Side-chain preferences of an antibody Fv against a DUF1330 protein

The starting design is an antibody Fv that sits on a mostly helical face of a DUF1330 domain-containing protein from Chloroflexota.

Target: MATVKAWYYSPEYTKLREIRQSASTGNLIFAEGIDPEPVRDKEPEAGGYVIADIEITDMDTYATYRAGVPDTIAAHGGRFLVRGAEGEPTEGDWAPKRVVVIEFESLERAKAWYHSPEYSELKKIRQTASSGNVIFAAGI

Starting design: VH: EVQLQQPGPVLVKPGPSVKISCKASGFTFTKGYMHWVKQSHGKSLEWIGLVHPGNGGTYYNQQFKGKATLTVDTSSSTAYMDLNSLTSEDSAVYYCTRSGYLGLPFDVWGTGTTVTVSS VL: QIVLTQSPALMAASPGEKVTITCSVSSSDEIGLLHWYQQKSETSPKPWIYGTSKLASGVPVRFSGSGSGTSYSLTISSMEAEDAATYYCQQNDYHPVTFGGGTKLEIK

In silico complex, binder last:
Amino acid sequence: MATVKAWYYSPEYTKLREIRQSASTGNLIFAEGIDPEPVRDKEPEAGGYVIADIEITDMDTYATYRAGVPDTIAAHGGRFLVRGAEGEPTEGDWAPKRVVVIEFESLERAKAWYHSPEYSELKKIRQTASSGNVIFAAGI
Amino acid sequence: EVQLQQPGPVLVKPGPSVKISCKASGFTFTKGYMHWVKQSHGKSLEWIGLVHPGNGGTYYNQQFKGKATLTVDTSSSTAYMDLNSLTSEDSAVYYCTRSGYLGLPFDVWGTGTTVTVSS
Amino acid sequence: QIVLTQSPALMAASPGEKVTITCSVSSSDEIGLLHWYQQKSETSPKPWIYGTSKLASGVPVRFSGSGSGTSYSLTISSMEAEDAATYYCQQNDYHPVTFGGGTKLEIK
């Protein structure tokens, strides 16, 4: 966290940030990550990511989802990079309470996980016990 | 009835490897996860890792990475654990066990295989 | 990794006594559910309590589970001889899956 903030508030980036802000609108947050689980020998060249902004509405039911999801991610070669950190609003008014970032070897692997029978059962529980947004993003 | 059958006790020497089978019956082998657990001398349980029979995907406890290899043969509904470079510290009871997709605990346990590594 | 500490490691109880076994979690904000297994001598562990408070099939109603956050317990309202066993807590919220050190419960 400290390194990303040092960059964001650096004199060098501050000038670039002002240019970007004059030409666009948006939201930007900081989120604390976790040490990635060692699921692969090599880092992916162009990974696939699942990014989520989750608000829990039923904690007891959500706990069942949370306990089941690690096996599904691991079986598809994925790992958590951020697991439920509160987003720190930096630009805009977006203040997500629970940020999730999951990395897979590719976008195809991320989608295979999301649509797998095993995750689909858990997805129903998450959707009952929470609200929010889940998106895929390709890495570079 | 749902069962996980493991071989009986094995006695092995230090150095080589041993491969332990876990034959599933009474449920759809490709639905859920197969896990392996070590229990030294009737003491605490240590999780070794998992394999997904449907796609062959694995995940290992870091403590067992390089020590254990988990595989499946879906045609025979059998999971395998290979332990390499055996030492006396590998002497234990090894269980296979299954979990479903919903984060429930290990609901079915194998009969256990006692591995004794003697010099 | 998540360390689960069970207490006591060994205890004995007379028939009819209330028994409480505890499981403490090393990280206060990281698990939502805890599971318990019963293991008798020379047998495989059996699911006993799952999802913190739900009894597995065939478990007597004198057993109950409770807790949240970092503190969980298994309670027997009235000890019976058949309850003598070793009990293990387990979390699967994080990999690696981890177990407590066990509580050996004996009948007096």

All structures and effects on binding described here are computed predictions, not measurements. Numbering is sequential along each chain; antibody residues are marked heavy or light, and unmarked residues belong to the target.

Heavy Y33, heavy L50 and light H95 surround D71. On one flank, heavy H52 hydrogen-bonds to E118 and CDR-H3 meets E118 and E121; on the other, light D93 forms a salt bridge with R66.

1. Heavy Y59N/light L33F replaces a CDR-H2 tyrosine lying against E37, V39 and A74 and a CDR-L1 leucine touching A63. The variant ranks worse than the starting design. It cannot be placed reliably, so lost aromatic packing and crowding near A63 are only possible explanations.

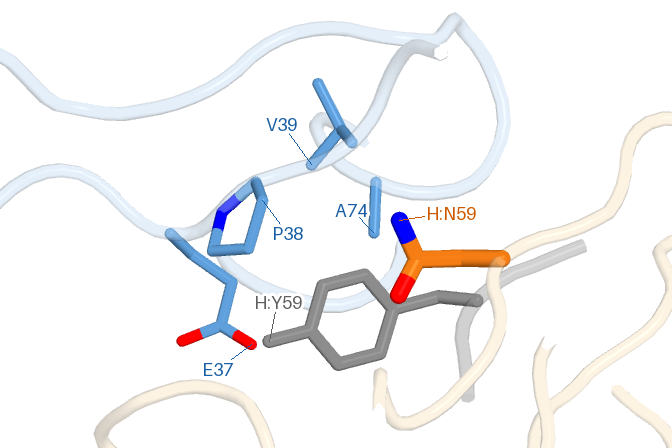
Heavy Y59N is shown near E37, V39 and A74, with the old side chain gray, the new one orange and target residues blue. Here and below, any dashes link polar atoms that lie close in one sampled model; the discussion ignores those that don't recur across predictions.

2. Heavy G57H/light I31A alters residues that only graze A75 and R66, respectively. Predicted binding is much weaker. No dependable pose emerges, and such marginal contacts do not explain the loss.

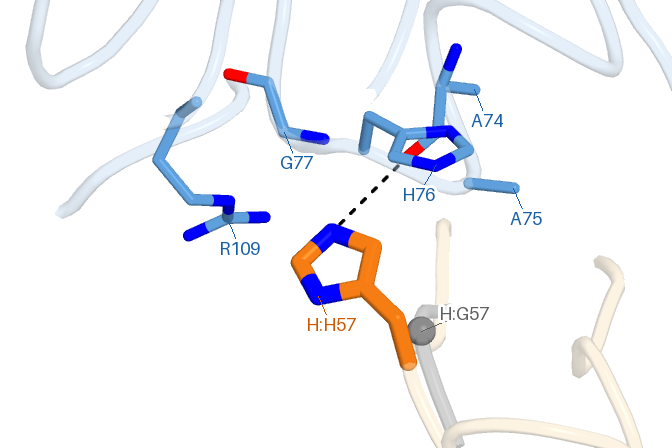
Heavy G57H is shown beside A74, A75 and H76.

3. Light L33T/D93N changes the leucine on A63 and the CDR-L3 aspartate that pairs with R66 and, through its backbone, hydrogen-bonds to R83. The pair markedly underperforms in silico. Its placement is uncertain, but neutralizing the aspartate would remove the salt bridge, a plausible cost.

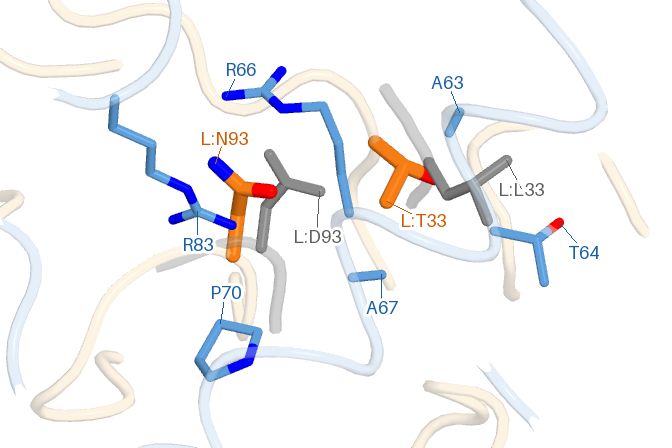
Light D93N/L33T is shown with A63, R66 and R83.

4. Heavy H52L/G57R with light L33V/D93Q replaces the histidine on A75 and E118, the glycine near A75, and the partners of A63 and R66. The combination ranks far worse. Without a reliable pose the cause remains open, although leucine cannot keep the hydrogen bond to E118, nor glutamine the salt bridge.

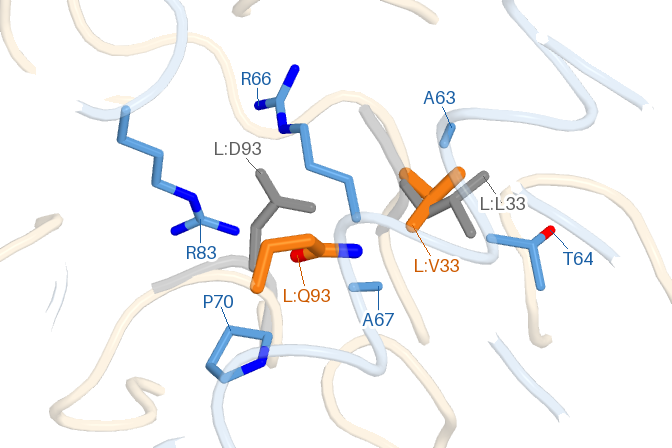
Light D93Q/L33V is overlaid on the earlier design's pose near A63, R66 and R83.

5. Heavy Y101T/light D93R removes a CDR-H3 ring from E118 and E121 and reverses the charge facing R66. This is expected to reduce affinity greatly. The geometry is unresolved, but repulsion by R66 and R83 may contribute.

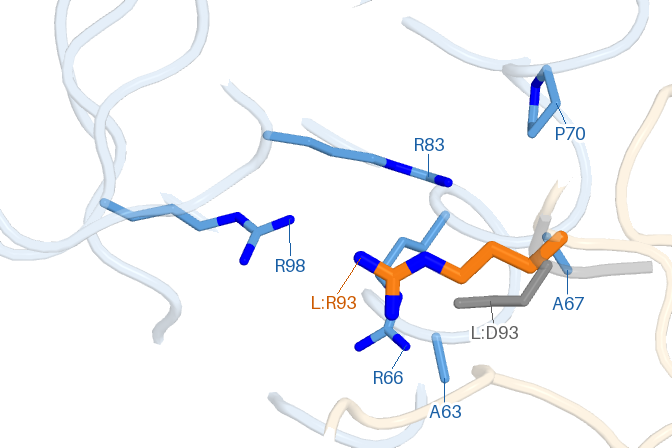
Light D93R is overlaid on the earlier design's pose near R66, R83 and R98.

6. Heavy Y33P/light I31T exchanges the CDR-H1 ring resting on D71, T72 and E118 and the isoleucine brushing R66. The step is predicted to be very harmful. No trustworthy pose results; proline probably sacrifices central packing and may distort the loop.

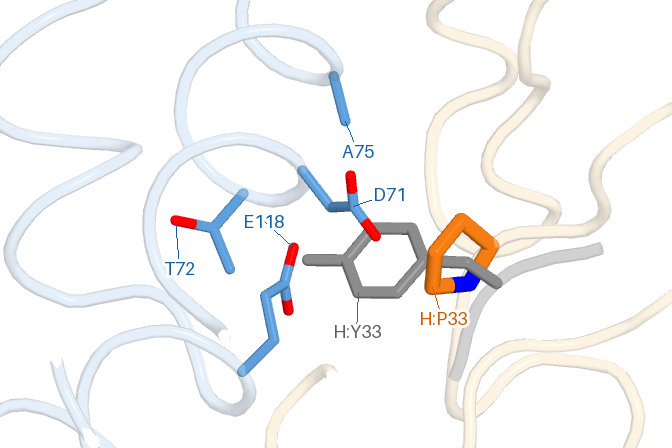
Heavy Y33P is shown with D71, T72, A75 and E118.

7. Heavy Y59W/Y101F enlarges the ring on E37, V39 and A74 and removes the hydroxyl from the ring on E118 and E121. Predicted binding is far weaker, leaving the starting design as the best design so far. The new contacts are uncertain, though tryptophan may be too bulky for its site.

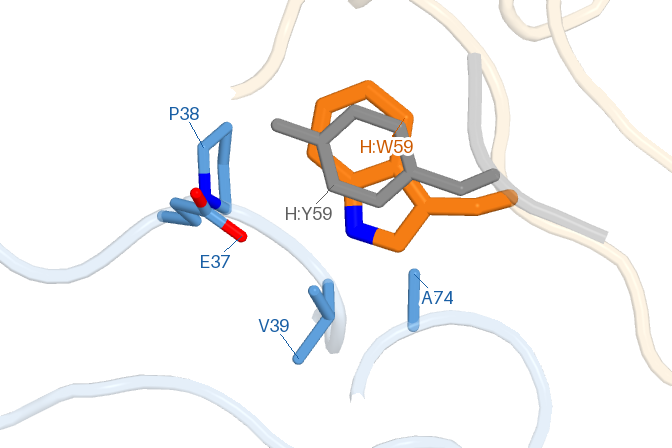
Heavy Y59W is shown beside E37, P38, V39 and A74.

8. Heavy Y33F/S99R alters the tyrosine on D71, T72 and E118 and a CDR-H3 serine that scarcely reaches D71. The variant outperforms the starting design in silico, and both substitutions are carried forward. Phenylalanine keeps the old packing and adds A75, while arginine forms a salt bridge with D71 and a hydrogen bond to the A67 backbone. Light N92 also bonds to that backbone, heavy Y59 shifts from V39 to P38, and heavy K65 releases P38. Charge pairing and improved packing may both contribute.

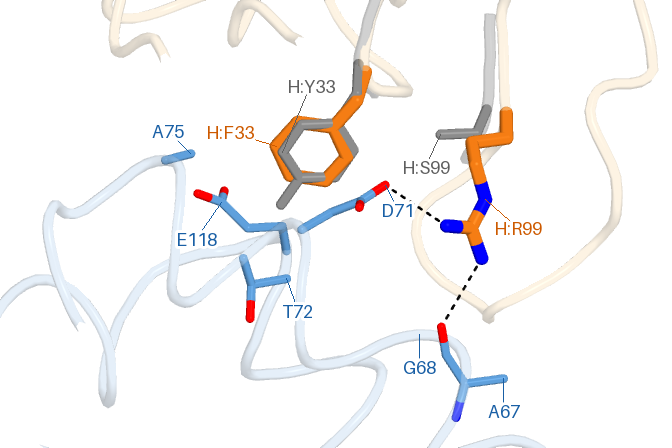
Heavy Y33F/S99R is shown with A67, D71, T72, A75 and E118.

9. Heavy Y101F/light N92H changes the tyrosine now touching E118 and the CDR-L3 asparagine bonded to the A67 backbone. The result ranks better and becomes the best design so far. Phenylalanine contacts E118 and E121, and histidine lies against D71 and hydrogen-bonds to it. An additional donor may suit this enclosed carboxylate, though the substitutions are not separated. The return of heavy Y101F also casts suspicion on the tryptophan in step 7.

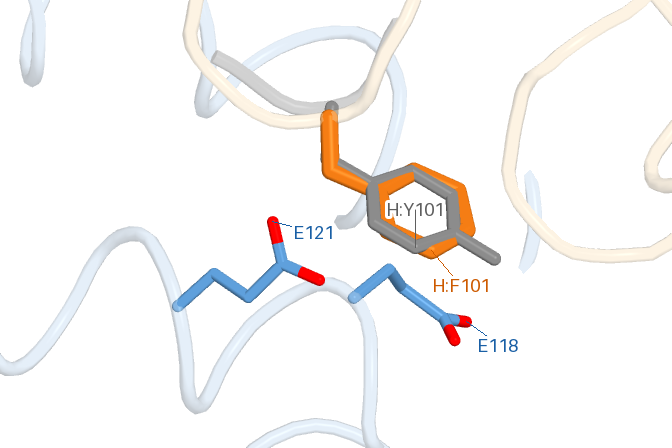
Heavy Y101F is shown against E118 and E121.

10. Heavy F33Y/light H95K restores the hydroxyl to the ring on D71, T72, A75 and E118, and replaces the histidine that touches P70 and bonds to D71. Affinity is expected to fall sharply. With no credible pose, either the hydroxyl or an extra positive charge near heavy R99 could be responsible.

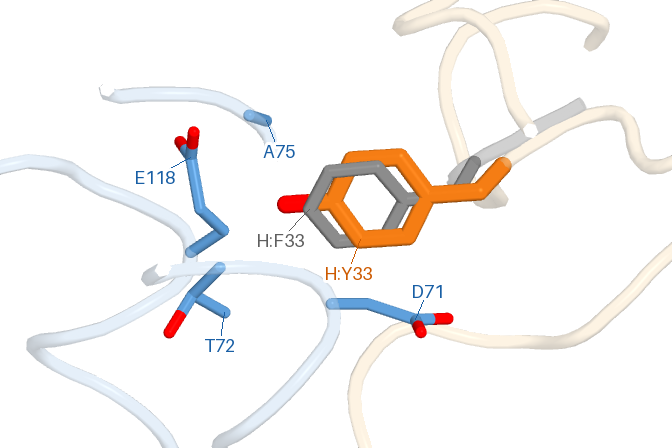
Heavy F33Y is shown among D71, T72, A75 and E118.

11. Light I31L/H95L replaces the isoleucine grazing R66 and the same histidine on P70 and D71. The pair is predicted to be helpful and is retained. Light L31 makes no persistent contact, light L95 keeps only P70, and light D93 loses its packing against A67. These contacts do not explain the gain, but heavy R99 and light H92 may have made the old hydrogen bond to D71 dispensable.

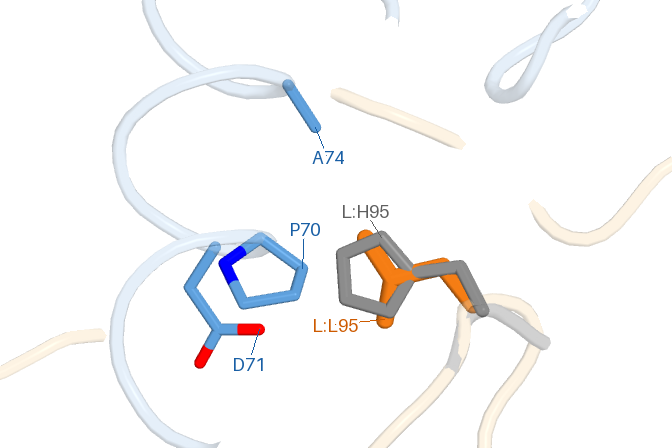
Light H95L is shown with P70, D71 and A74.

12. Heavy R99T/light G32Q exchanges the arginine bonded to D71 and A67 and a glycine at the edge of R66. The variant ranks far below the best design so far. Threonine hardly reaches D71 and heavy F33 loses A75, while glutamine meets A63 and R66 and heavy L102 gains G68 and L122. The added contacts apparently cannot compensate for the lost arginine.

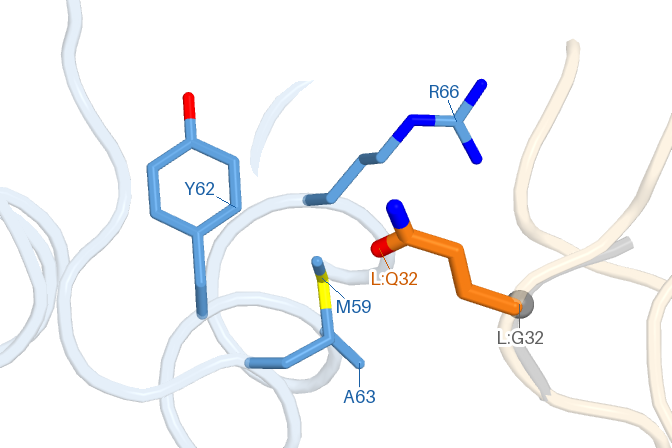
Light G32Q is shown near M59, Y62, A63 and R66.

13. Heavy F33Y/L104I modifies the ring on D71, T72, A75 and E118 and a CDR-H3 leucine without a stable contact. It underperforms severely in silico. Tyrosine retains only D71 and T72, heavy H52 loses A75 and its bond to E118, and heavy F101 leaves E118, although heavy N55 now bonds to it. Together with step 10, this suggests that the hydroxyl unsettles the packing, though neither step isolates it.

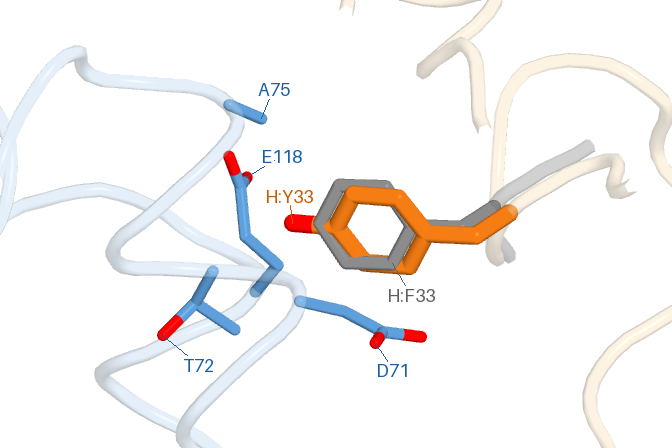
Heavy F33Y is shown facing D71, T72, A75 and E118.

14. Heavy T58I/Y59V changes a threonine skimming A74 and the tyrosine on P38 and A74. Predicted binding is weaker, and the pair is dropped. Isoleucine makes no lasting contact and valine reaches only A74; heavy F101 loses E118, while light L33 and light D93 gain A67. Valine probably covers this edge less well than tyrosine.

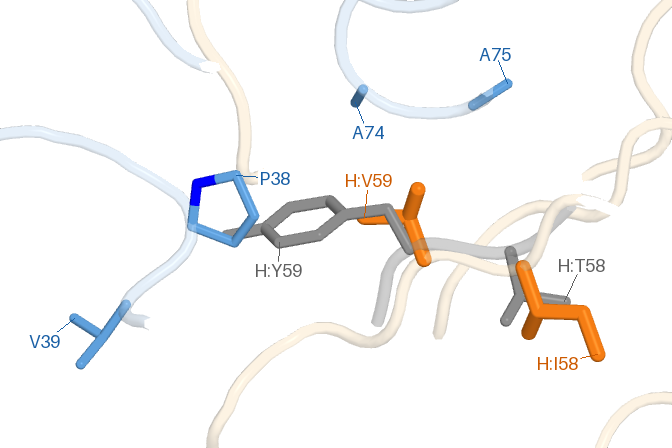
Heavy Y59V/T58I is shown with P38, V39, A74 and A75.

15. Heavy F101Y/P105I with light L34I/Y94D alters the ring on E118 and E121, two residues lacking stable target contacts, and a CDR-L3 tyrosine hydrogen-bonded to R66. The set is expected to enhance affinity and is kept. Light D94 forms a salt bridge with R83, and light D29 gains one with R66. Heavy Y101 touches E118, heavy L102 settles against E121 and L122, and neither isoleucine steadily engages the target. Better charge complementarity is a likely reason, though no single substitution can be credited.

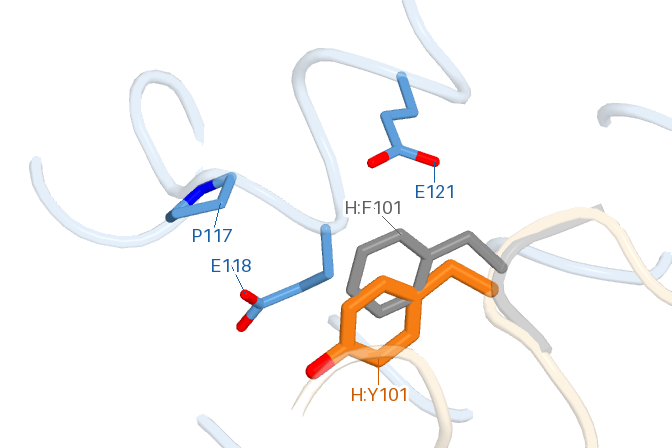
Heavy F101Y is shown beside P117, E118 and E121.

The best design overall comes from step 15 and carries heavy Y33F/S99R/P105I and light I31L/L34I/N92H/Y94D/H95L. It ranks far better than the start, and its interface is predicted with confidence. In this model, light L31 lies against I56, M59, Y62, A63 and R66.

Final design: VH: EVQLQQPGPVLVKPGPSVKISCKASGFTFTKGFMHWVKQSHGKSLEWIGLVHPGNGGTYYNQQFKGKATLTVDTSSSTAYMDLNSLTSEDSAVYYCTRRGYLGLIFDVWGTGTTVTVSS VL: QIVLTQSPALMAASPGEKVTITCSVSSSDELGLIHWYQQKSETSPKPWIYGTSKLASGVPVRFSGSGSGTSYSLTISSMEAEDAATYYCQQHDDLPVTFGGGTKLEIK

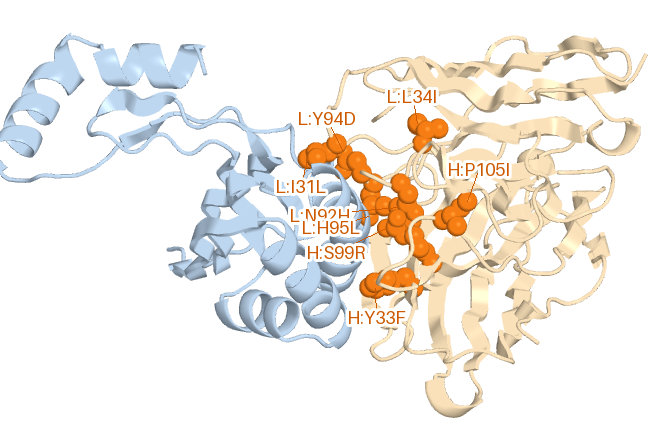
The final complex is shown with the target pale blue, the antibody pale orange and side chains that differ from the start as orange spheres.

The predictions favor a binder that surrounds D71 with a positive charge and hydrogen-bond donors, here heavy R99, heavy H35 and light H92. Nonpolar packing borders this center, with heavy F33 on T72 and A75 and light L95 on P70. R66 and R83 appear best served by acidic side chains, supplied by light D29, light D93 and light D94. Near E118, the preferred designs keep heavy H52 and accept either tyrosine or phenylalanine at heavy position 101.

Because substitutions always came in groups, the changes to avoid are inferences. The predictions disfavor neutralizing or reversing light D93, shortening heavy R99, and placing proline or tyrosine at heavy position 33. Every variant that replaces heavy Y59 or light L33 also ranks worse, which argues for keeping tyrosine against A74 and leucine against A63.